# Side-chain recognition between a minibinder and an Xre/MbcA/ParS-like antitoxin

The target is an antitoxin Xre/MbcA/ParS-like toxin-binding domain-containing protein from Marinobacteraceae: MPDQTEPNNTGVPESGDVNFPGQQSLSELKSVVWSEALDLFEGNEKEAREWMSRNRPFLGNMAPEDMLDSHENIHRLRCFIQQIQRGVLP

The starting design is a 70-residue minibinder: SKKEAENMVKALSNLIEEMEKAKGSKKEKKLLKKAKKYRIAVSSLIRKGRIREARKLFKKMFIEYKDYRQ

Backbone model:
């Protein structure tokens, strides 16, 4: 299984958070996802938080906030957000 | 951008066509009527230059559709 935690770091990294070149950490990606969710709701923080907290059928009945546990799940969520942004059908 | 806004109307039209082809439930038929109203509202807002408002309605419609479609 690929490593799930890789912040892009120019300082001295902690031994438990190894960064590969060009790969964002889960912490950085979580911040990006929350920013993208906020943008999805045009800046409405309450709606973004509610959307992130509820199981979504198209996401395999996972809540988006529960998909922040791995690079793979974050990628799936970001793709889903972009599908909504562009109006892409399944 | 203007191109993005025009693509929103196209995407809503595609959604409406797909729902019309499907023999949907009563819930999906109600969603179809909403999609048609949203397309009219989105188109009107775009013509008035109110792109952010149009985008908000567009995203709301697709969020609702994705939540109903399984």
């Amino acid at each position: 299984m690929p490593d799930q935690t890789e912040p892009n770091n120019t300082g001295v990294p902690e031994s438990g958070d190894v960064n590969f070149p060009g790969q964002q950490s889960l912490s950085e990606l979580k911040s990006v996802v929350w920013s993208e969710a906020l943008d999805l709701f045009e800046g409405n923080e309450k709606e973004a938080r509610e959307w992130m907290s509820r199981n979504r059928p198209f996401l395999g009945n996972m809540a988006p906030e529960d998909m922040l546990d791995s690079h793979e799940n974050i990628h799936r969520l970001r793709c889903f957000i972009q599908q909504i942004q562009r109006g892409v059908l399944p | 951008s203007k191109k993005e806004a025009e693509n929103m109307v196209k995407a809503l039209s595609n959604l409406i066509e797909e729902m019309e082809k499907a023999k949907g439930s009563k819930k999906e038929k109600k969603l179809l009527k909403k999609a048609k109203k949203y397309r009219i509202a989105v188109s009107s807002l775009i013509r008035k230059g109110r792109i952010r408002e149009a985008r908000k309605l567009f995203k709301k419609m697709f969020i609702e559709y994705k939540d109903y479609r399984q």

The site combines helices and loops. On the target, Asp39 and Glu42 provide negative charge, Arg56 provides positive charge, and Leu40, Phe41, Trp51, Phe58, Phe80 and Ile84 offer nonpolar surface. The target chain ends in a loop running from Gly87 to Pro90. The binder meets this site with its first and third helices.

All structures and binding outcomes here come from computational prediction, and none has been measured. Each variant is made from, and compared with, the best design so far, called the incumbent.

## L15F

Binder Leu15, in the first helix, rests against target Leu89. Introducing L15F greatly decreases predicted affinity, and the complex has no reliable modelled arrangement. Phenylalanine is also hydrophobic, so the likely difficulty is fitting a broad, rigid ring into a space occupied by leucine.

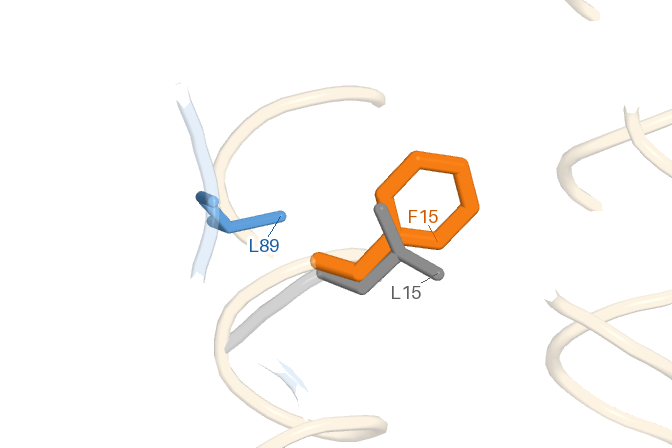
L15F is laid onto the incumbent's pose beside target Leu89, with the old side chain gray, the new one orange and the target residue blue. Throughout, dashed lines are the polar contacts of just the one model drawn; some don't hold up in repeat predictions, and the text doesn't count them.

## L15P

Proline now replaces the same binder leucine next to target Leu89. The L15P variant is predicted to be far less able to bind, and its placement is uncertain. Proline lacks the backbone amide hydrogen that helical bonding requires, so it may distort the first helix as well as remove the leucine contact.

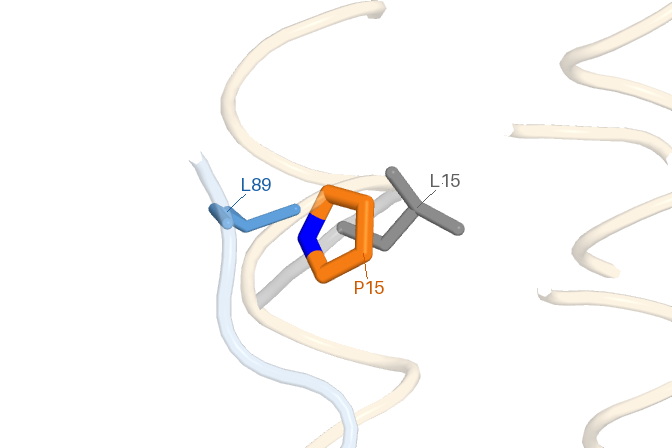
L15P is superimposed on the incumbent's pose near target Leu89.

## F62Y and D67E

In the third helix, binder Phe62 lies against target Gly87, while binder Asp67 forms a salt bridge with target Arg56. The predicted binding outlook for F62Y with D67E is strongly negative, and no dependable interface emerges. The added hydroxyl may be hard to bury, or the longer acid may misalign the salt bridge, but their effects cannot be separated.

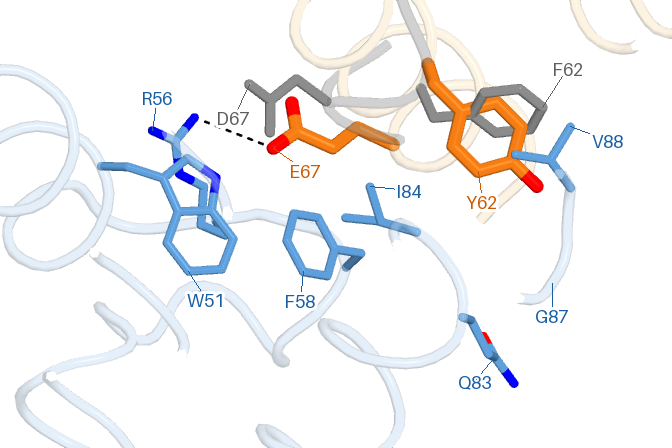
F62Y and D67E appear with target residues including Trp51, Arg56, Ile84 and Gly87.

## K10R and K60V

Neither binder Lys10, in the first helix, nor binder Lys60, in the third, touches the target consistently. Introducing K10R and K60V sharply lowers computed affinity and leaves the binding geometry unresolved. The contacts do not explain this, although valine's low helical propensity could contribute.

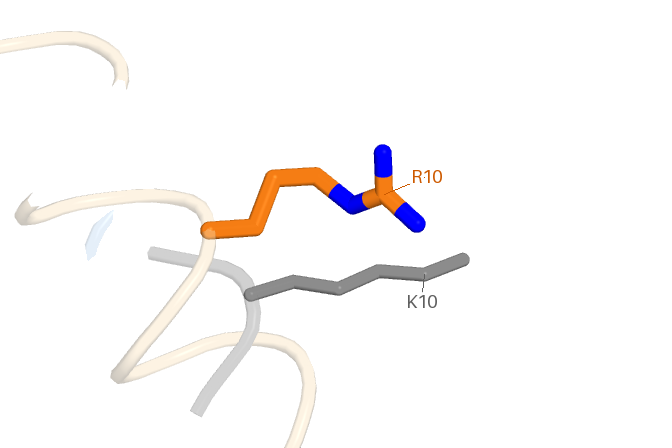
K10R is shown with no target residue near enough to draw.

## K59T

Binder Lys59 reaches from the third helix to hydrogen-bond with the target's Asp39 backbone and Gln85, lean on its Leu40 and pair with its Glu42. The K59T variant is expected to bind much more weakly. No trustworthy pose results, probably because a short, neutral threonine can neither span these partners nor complement their negative charge.

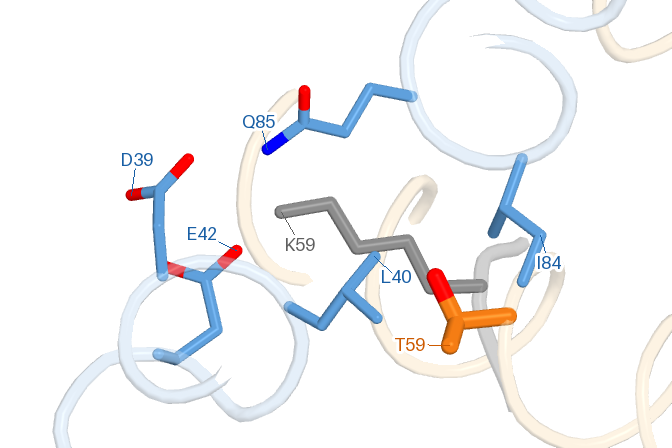
K59T is shown among target Asp39, Leu40, Glu42, Ile84 and Gln85.

## R52I

Binder Arg52, in the third helix, lies against target Glu42, forming a salt bridge with its side chain and a hydrogen bond with its backbone. The modelled binding outlook for R52I is positive, and this variant becomes the incumbent.

The new isoleucine only grazes target Glu42, so direct contacts do not account for the gain. Binder Arg55 and Lys59 already pair with that glutamate in the starting design, which may make another positive charge dispensable.

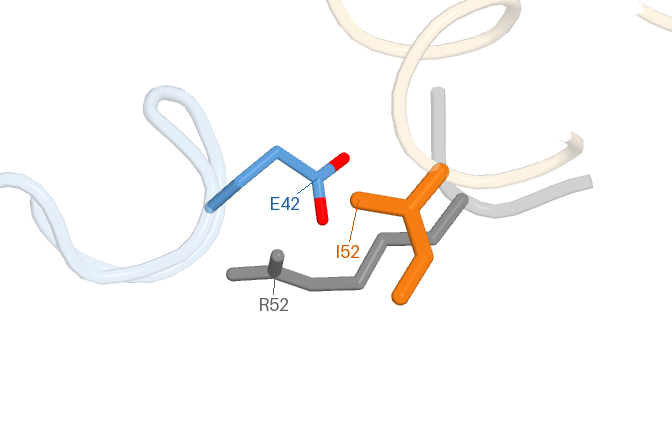
R52I is shown beside target Glu42.

## A11T and F58W

Binder Ala11 and Phe58 approach target Gly87 from the first and third helices, and the phenylalanine also touches target Arg86. Introducing A11T and F58W greatly reduces predicted affinity, with no well-defined complex. Both mutations add bulk where glycine permits a close approach to the target backbone, so either could cause crowding.

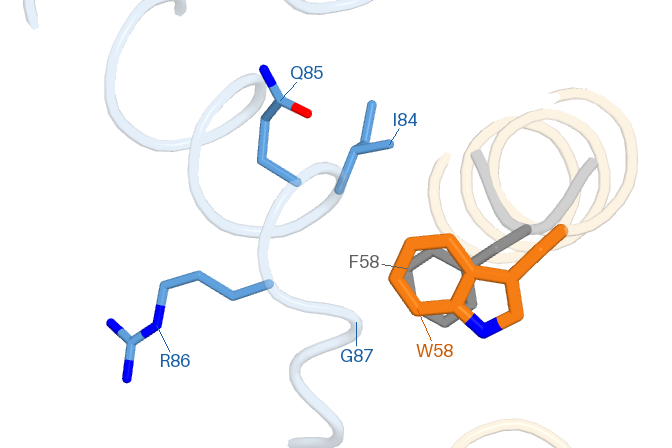
F58W is shown with target Ile84, Gln85, Arg86 and Gly87.

## N14M and K59R

Binder Asn14, in the first helix, only brushes target Leu89, whereas binder Lys59 engages target Asp39, Leu40, Glu42 and Gln85. The variant carrying N14M and K59R is predicted to be better able to bind, and both mutations join R52I in the incumbent.

The methionine remains at the margin of target Leu89. The arginine retains the hydrogen bonds to the target backbone at Asp39 and Leu40 and the salt bridge to target Glu42, but loses the bond to target Gln85. Elsewhere, binder Lys66 gains packing and a backbone hydrogen bond with target Pro90. Arginine's broad charged group may suit this cluster of oxygens, and methionine favors helices more than asparagine does, but neither can be credited alone.

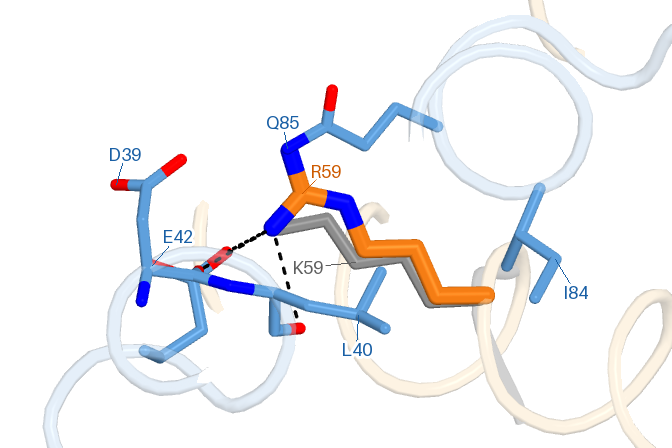
K59R is shown among target Asp39, Leu40, Glu42, Ile84 and Gln85.

## R55M and Q70S

Binder Arg55 forms a salt bridge with target Glu42, and the binder's terminal Gln70 rests on target Pro57 and Phe58. The computed outlook for R55M with Q70S is strongly unfavorable, and the binder cannot be placed with confidence. Methionine removes a charge and serine shortens a packing side chain, so either loss could be responsible.

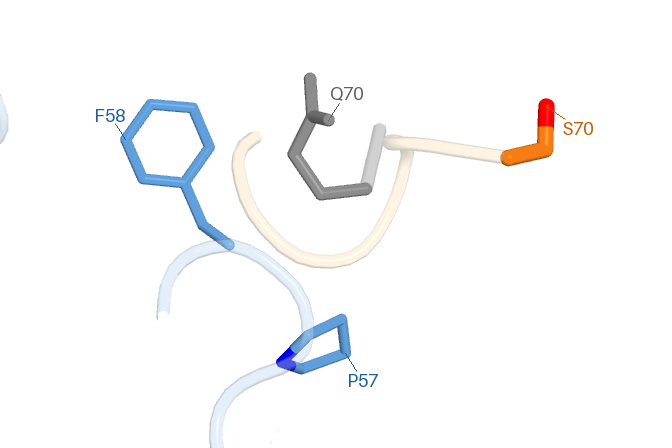
Q70S is overlaid on the incumbent's pose beside target Pro57 and Phe58.

## L15V

Valine replaces binder Leu15 at its contact with target Leu89. Introducing L15V causes a large fall in predicted affinity and yields no credible pose. Valine is shorter and branches next to the backbone, so it may both fall short of the target and sit less comfortably in the helix.

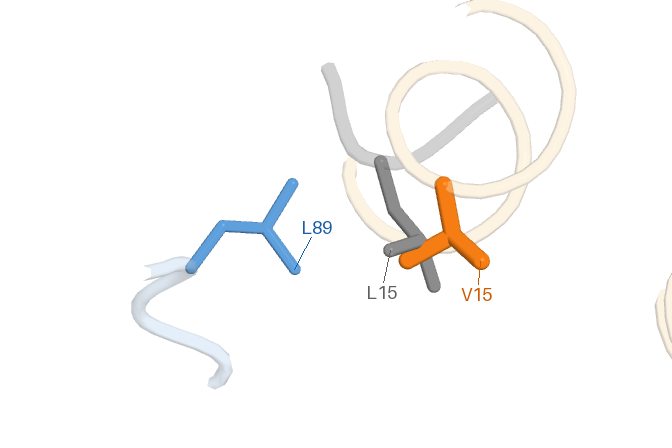
L15V is shown next to target Leu89.

## F58W

Binder Phe58, which lies against target Arg86 and Gly87, now changes alone. The F58W variant is expected to be much less able to bind, and its orientation is undetermined. Tryptophan is therefore unfavorable even without A11T, plausibly because its larger ring system cannot fit so near the target backbone.

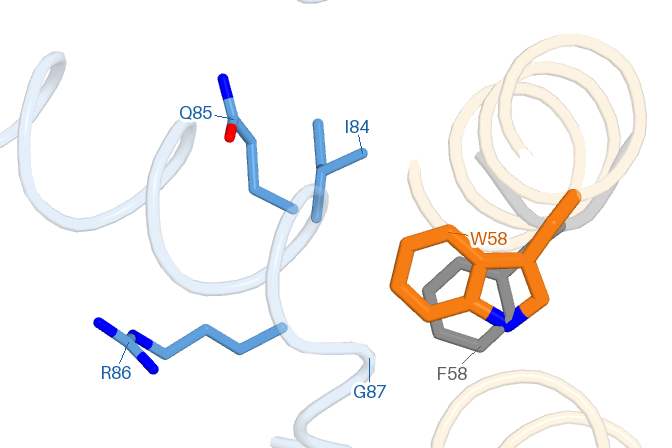
F58W appears beside the target segment from Ile84 to Gly87.

## K66V

Binder Lys66, late in the third helix, contacts target Phe58, Phe80 and Pro90, and hydrogen-bonds to target Gln83 and the backbone of target Val88 and Pro90. The predicted binding outlook for K66V is strongly negative, with no reliable interface to inspect. Valine probably lacks the reach to cover the nonpolar surface, leaving nothing to offset the lost hydrogen bonds.

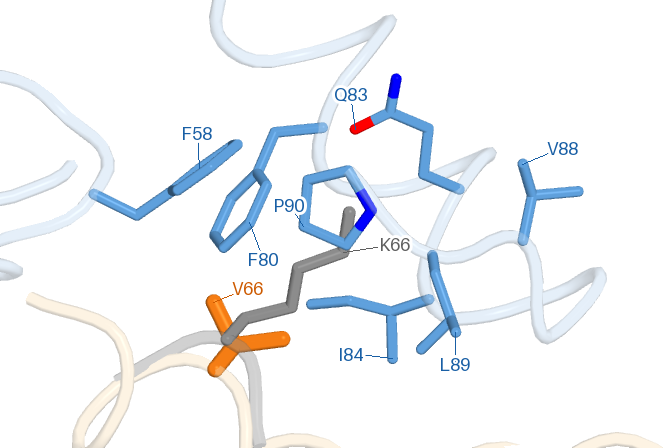
K66V is shown with target residues including Phe58, Phe80, Gln83 and Pro90.

## I52K and R59Y

Binder Ile52 touches target Glu42, while binder Arg59 pairs with that glutamate and bonds to the backbone of target Asp39 and Leu40. Introducing I52K and R59Y greatly weakens modelled binding and leaves the pose in doubt. Tyrosine cannot reproduce arginine's charged network, which is a plausible cause, although the lysine may also undo the benefit of R52I.

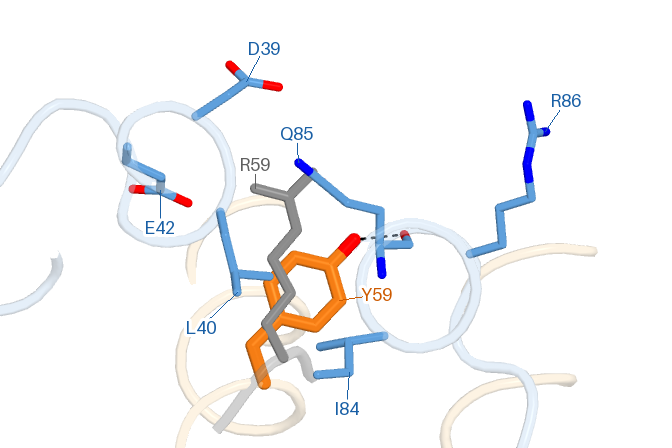
R59Y is shown with target residues including Asp39, Leu40 and Glu42.

## D67P

Binder Asp67 pairs with target Arg56 and touches target Pro57. The D67P variant is predicted to bind far less well, and no convincing complex forms in the model. Proline removes the negative charge and may also disturb the end of the third helix.

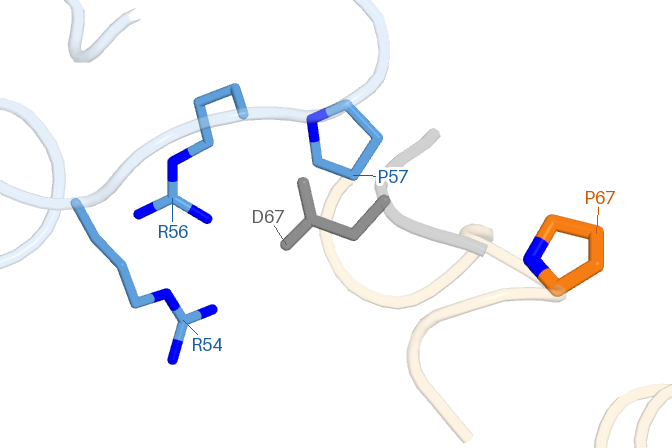
D67P is laid onto the incumbent's pose near target Arg54, Arg56 and Pro57.

## Y65L and K66Y

Binder Tyr65 covers target Leu89 and Pro90, while binder Lys66 contacts target Phe58, Phe80, Gln83 and the terminal loop. The computed binding outlook for Y65L with K66Y is very poor, and the new contacts cannot be assigned. Leucine may cover the loop less well, or the incoming tyrosine may bury its hydroxyl without a partner.

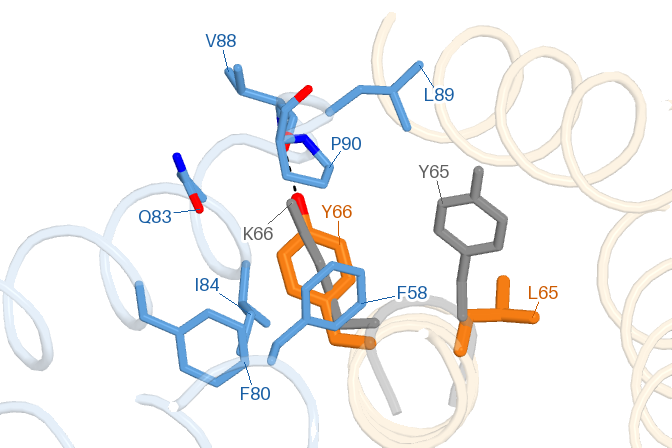
Y65L and K66Y appear with target residues including Phe58, Phe80, Leu89 and Pro90.

## K66F

Phenylalanine replaces binder Lys66, whose chain lies along target Phe58, Phe80 and Pro90 while it hydrogen-bonds to target Gln83 and the terminal backbone. Introducing K66F greatly increases predicted affinity, and the mutation is carried into the incumbent.

The ring nestles against target Phe58, Phe80, Gln83, Ile84 and Pro90, and the lysine's hydrogen bonds disappear. Filling this largely nonpolar pocket appears to be worth more than those bonds, and it may spare the cost of stripping water from a charge. The contrast with valine suggests that size and shape matter. Tyrosine remains ambiguous because it is accompanied by Y65L.

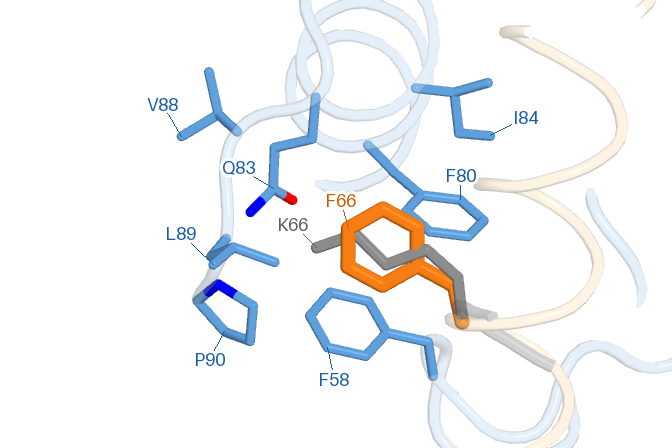
K66F is shown with target residues including Phe58, Phe80, Gln83, Ile84 and Pro90.

## K56F and Y65V

In the third helix, binder Lys56 lies against target Glu42 and binder Tyr65 against target Leu89. The variant with K56F and Y65V is expected to be far less able to bind.

The new phenylalanine touches target Phe41, Glu42 and Glu47, binder Arg55 gains packing on target Glu42, and binder Lys60 pairs with target Glu47. However, the valine meets target Pro90 instead of Leu89, and binder Phe62 loses contact with target Ile84. The lost hydrophobic packing may outweigh the additions, though neither mutation is tested alone.

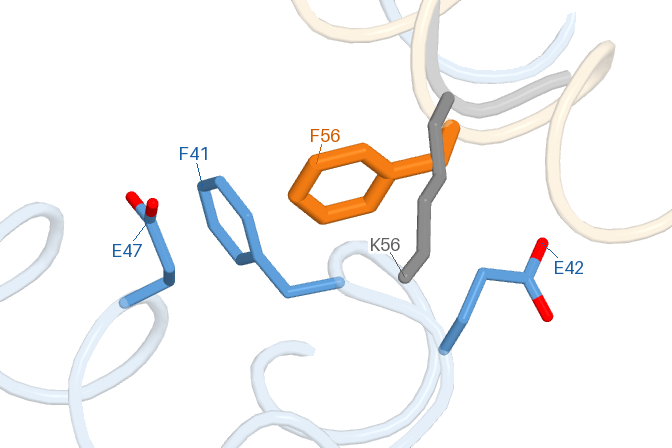
K56F is shown beside target Phe41, Glu42 and Glu47.

## L15A

Binder Leu15, still against target Leu89, has its side chain trimmed to a methyl group. The predicted outlook for L15A is strongly negative, with no secure placement on the target. Because alanine suits helices, lost packing is the likelier cause. Together with the phenylalanine, proline and valine variants, this suggests a preference for leucine's particular size and shape.

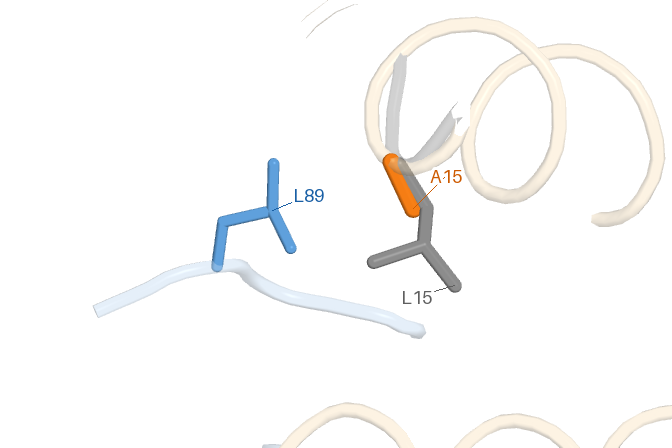
L15A is superimposed on the incumbent's pose beside target Leu89.

## The design with N14M, R52I, K59R and K66F

The best design overall is the K66F variant, which also carries N14M, R52I and K59R. It has a confidently modelled interface and is predicted to bind far better than the starting design.

Its sequence is: SKKEAENMVKALSMLIEEMEKAKGSKKEKKLLKKAKKYRIAVSSLIRKGRIIEARKLFRKMFIEYFDYRQ

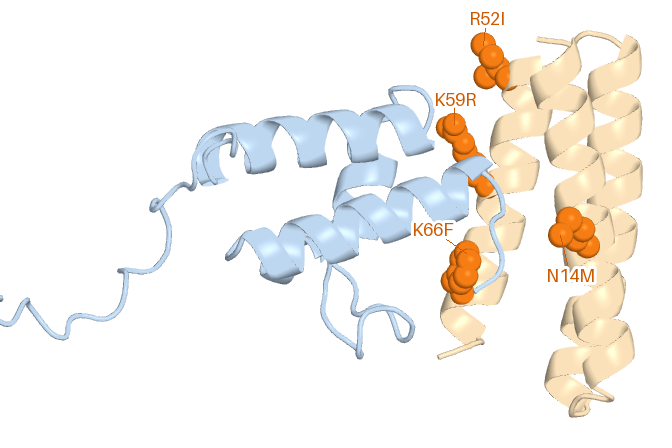
The whole final complex shows the target in pale blue and the binder in pale orange, with the side chains changed by N14M, R52I, K59R and K66F as orange spheres.

## What this target wants from a binder

The predictions favor closely fitted nonpolar packing around the target's last helix and terminal loop. The clearest preference is for phenylalanine at binder position 66, against target Phe58, Phe80 and Ile84. Binder Ile63 extends this surface to target Phe41 and Trp51, although no variant tests it. Target Gly87 is enclosed by the binder's small Ala11 and flat Phe58 and Phe62, while target Leu89 is met by binder Leu15 and Tyr65.

Around this core, the predictions favor selective charge pairing. Binder position 59 suits a long, positive hydrogen-bond donor that reaches target Glu42 and the nearby backbone. The best design also keeps binder Arg55 opposite target Glu42 and binder Asp67 opposite target Arg56, yet at binder position 52 isoleucine is preferred to a salt-bridging arginine.

In the binder, the predictions disfavor larger or smaller replacements for Leu15, tryptophan at position 58, short side chains at positions 59 and 66, and proline in the contacting helices. Added contacts do not ensure better predicted binding, particularly when the existing hydrophobic fit is disturbed.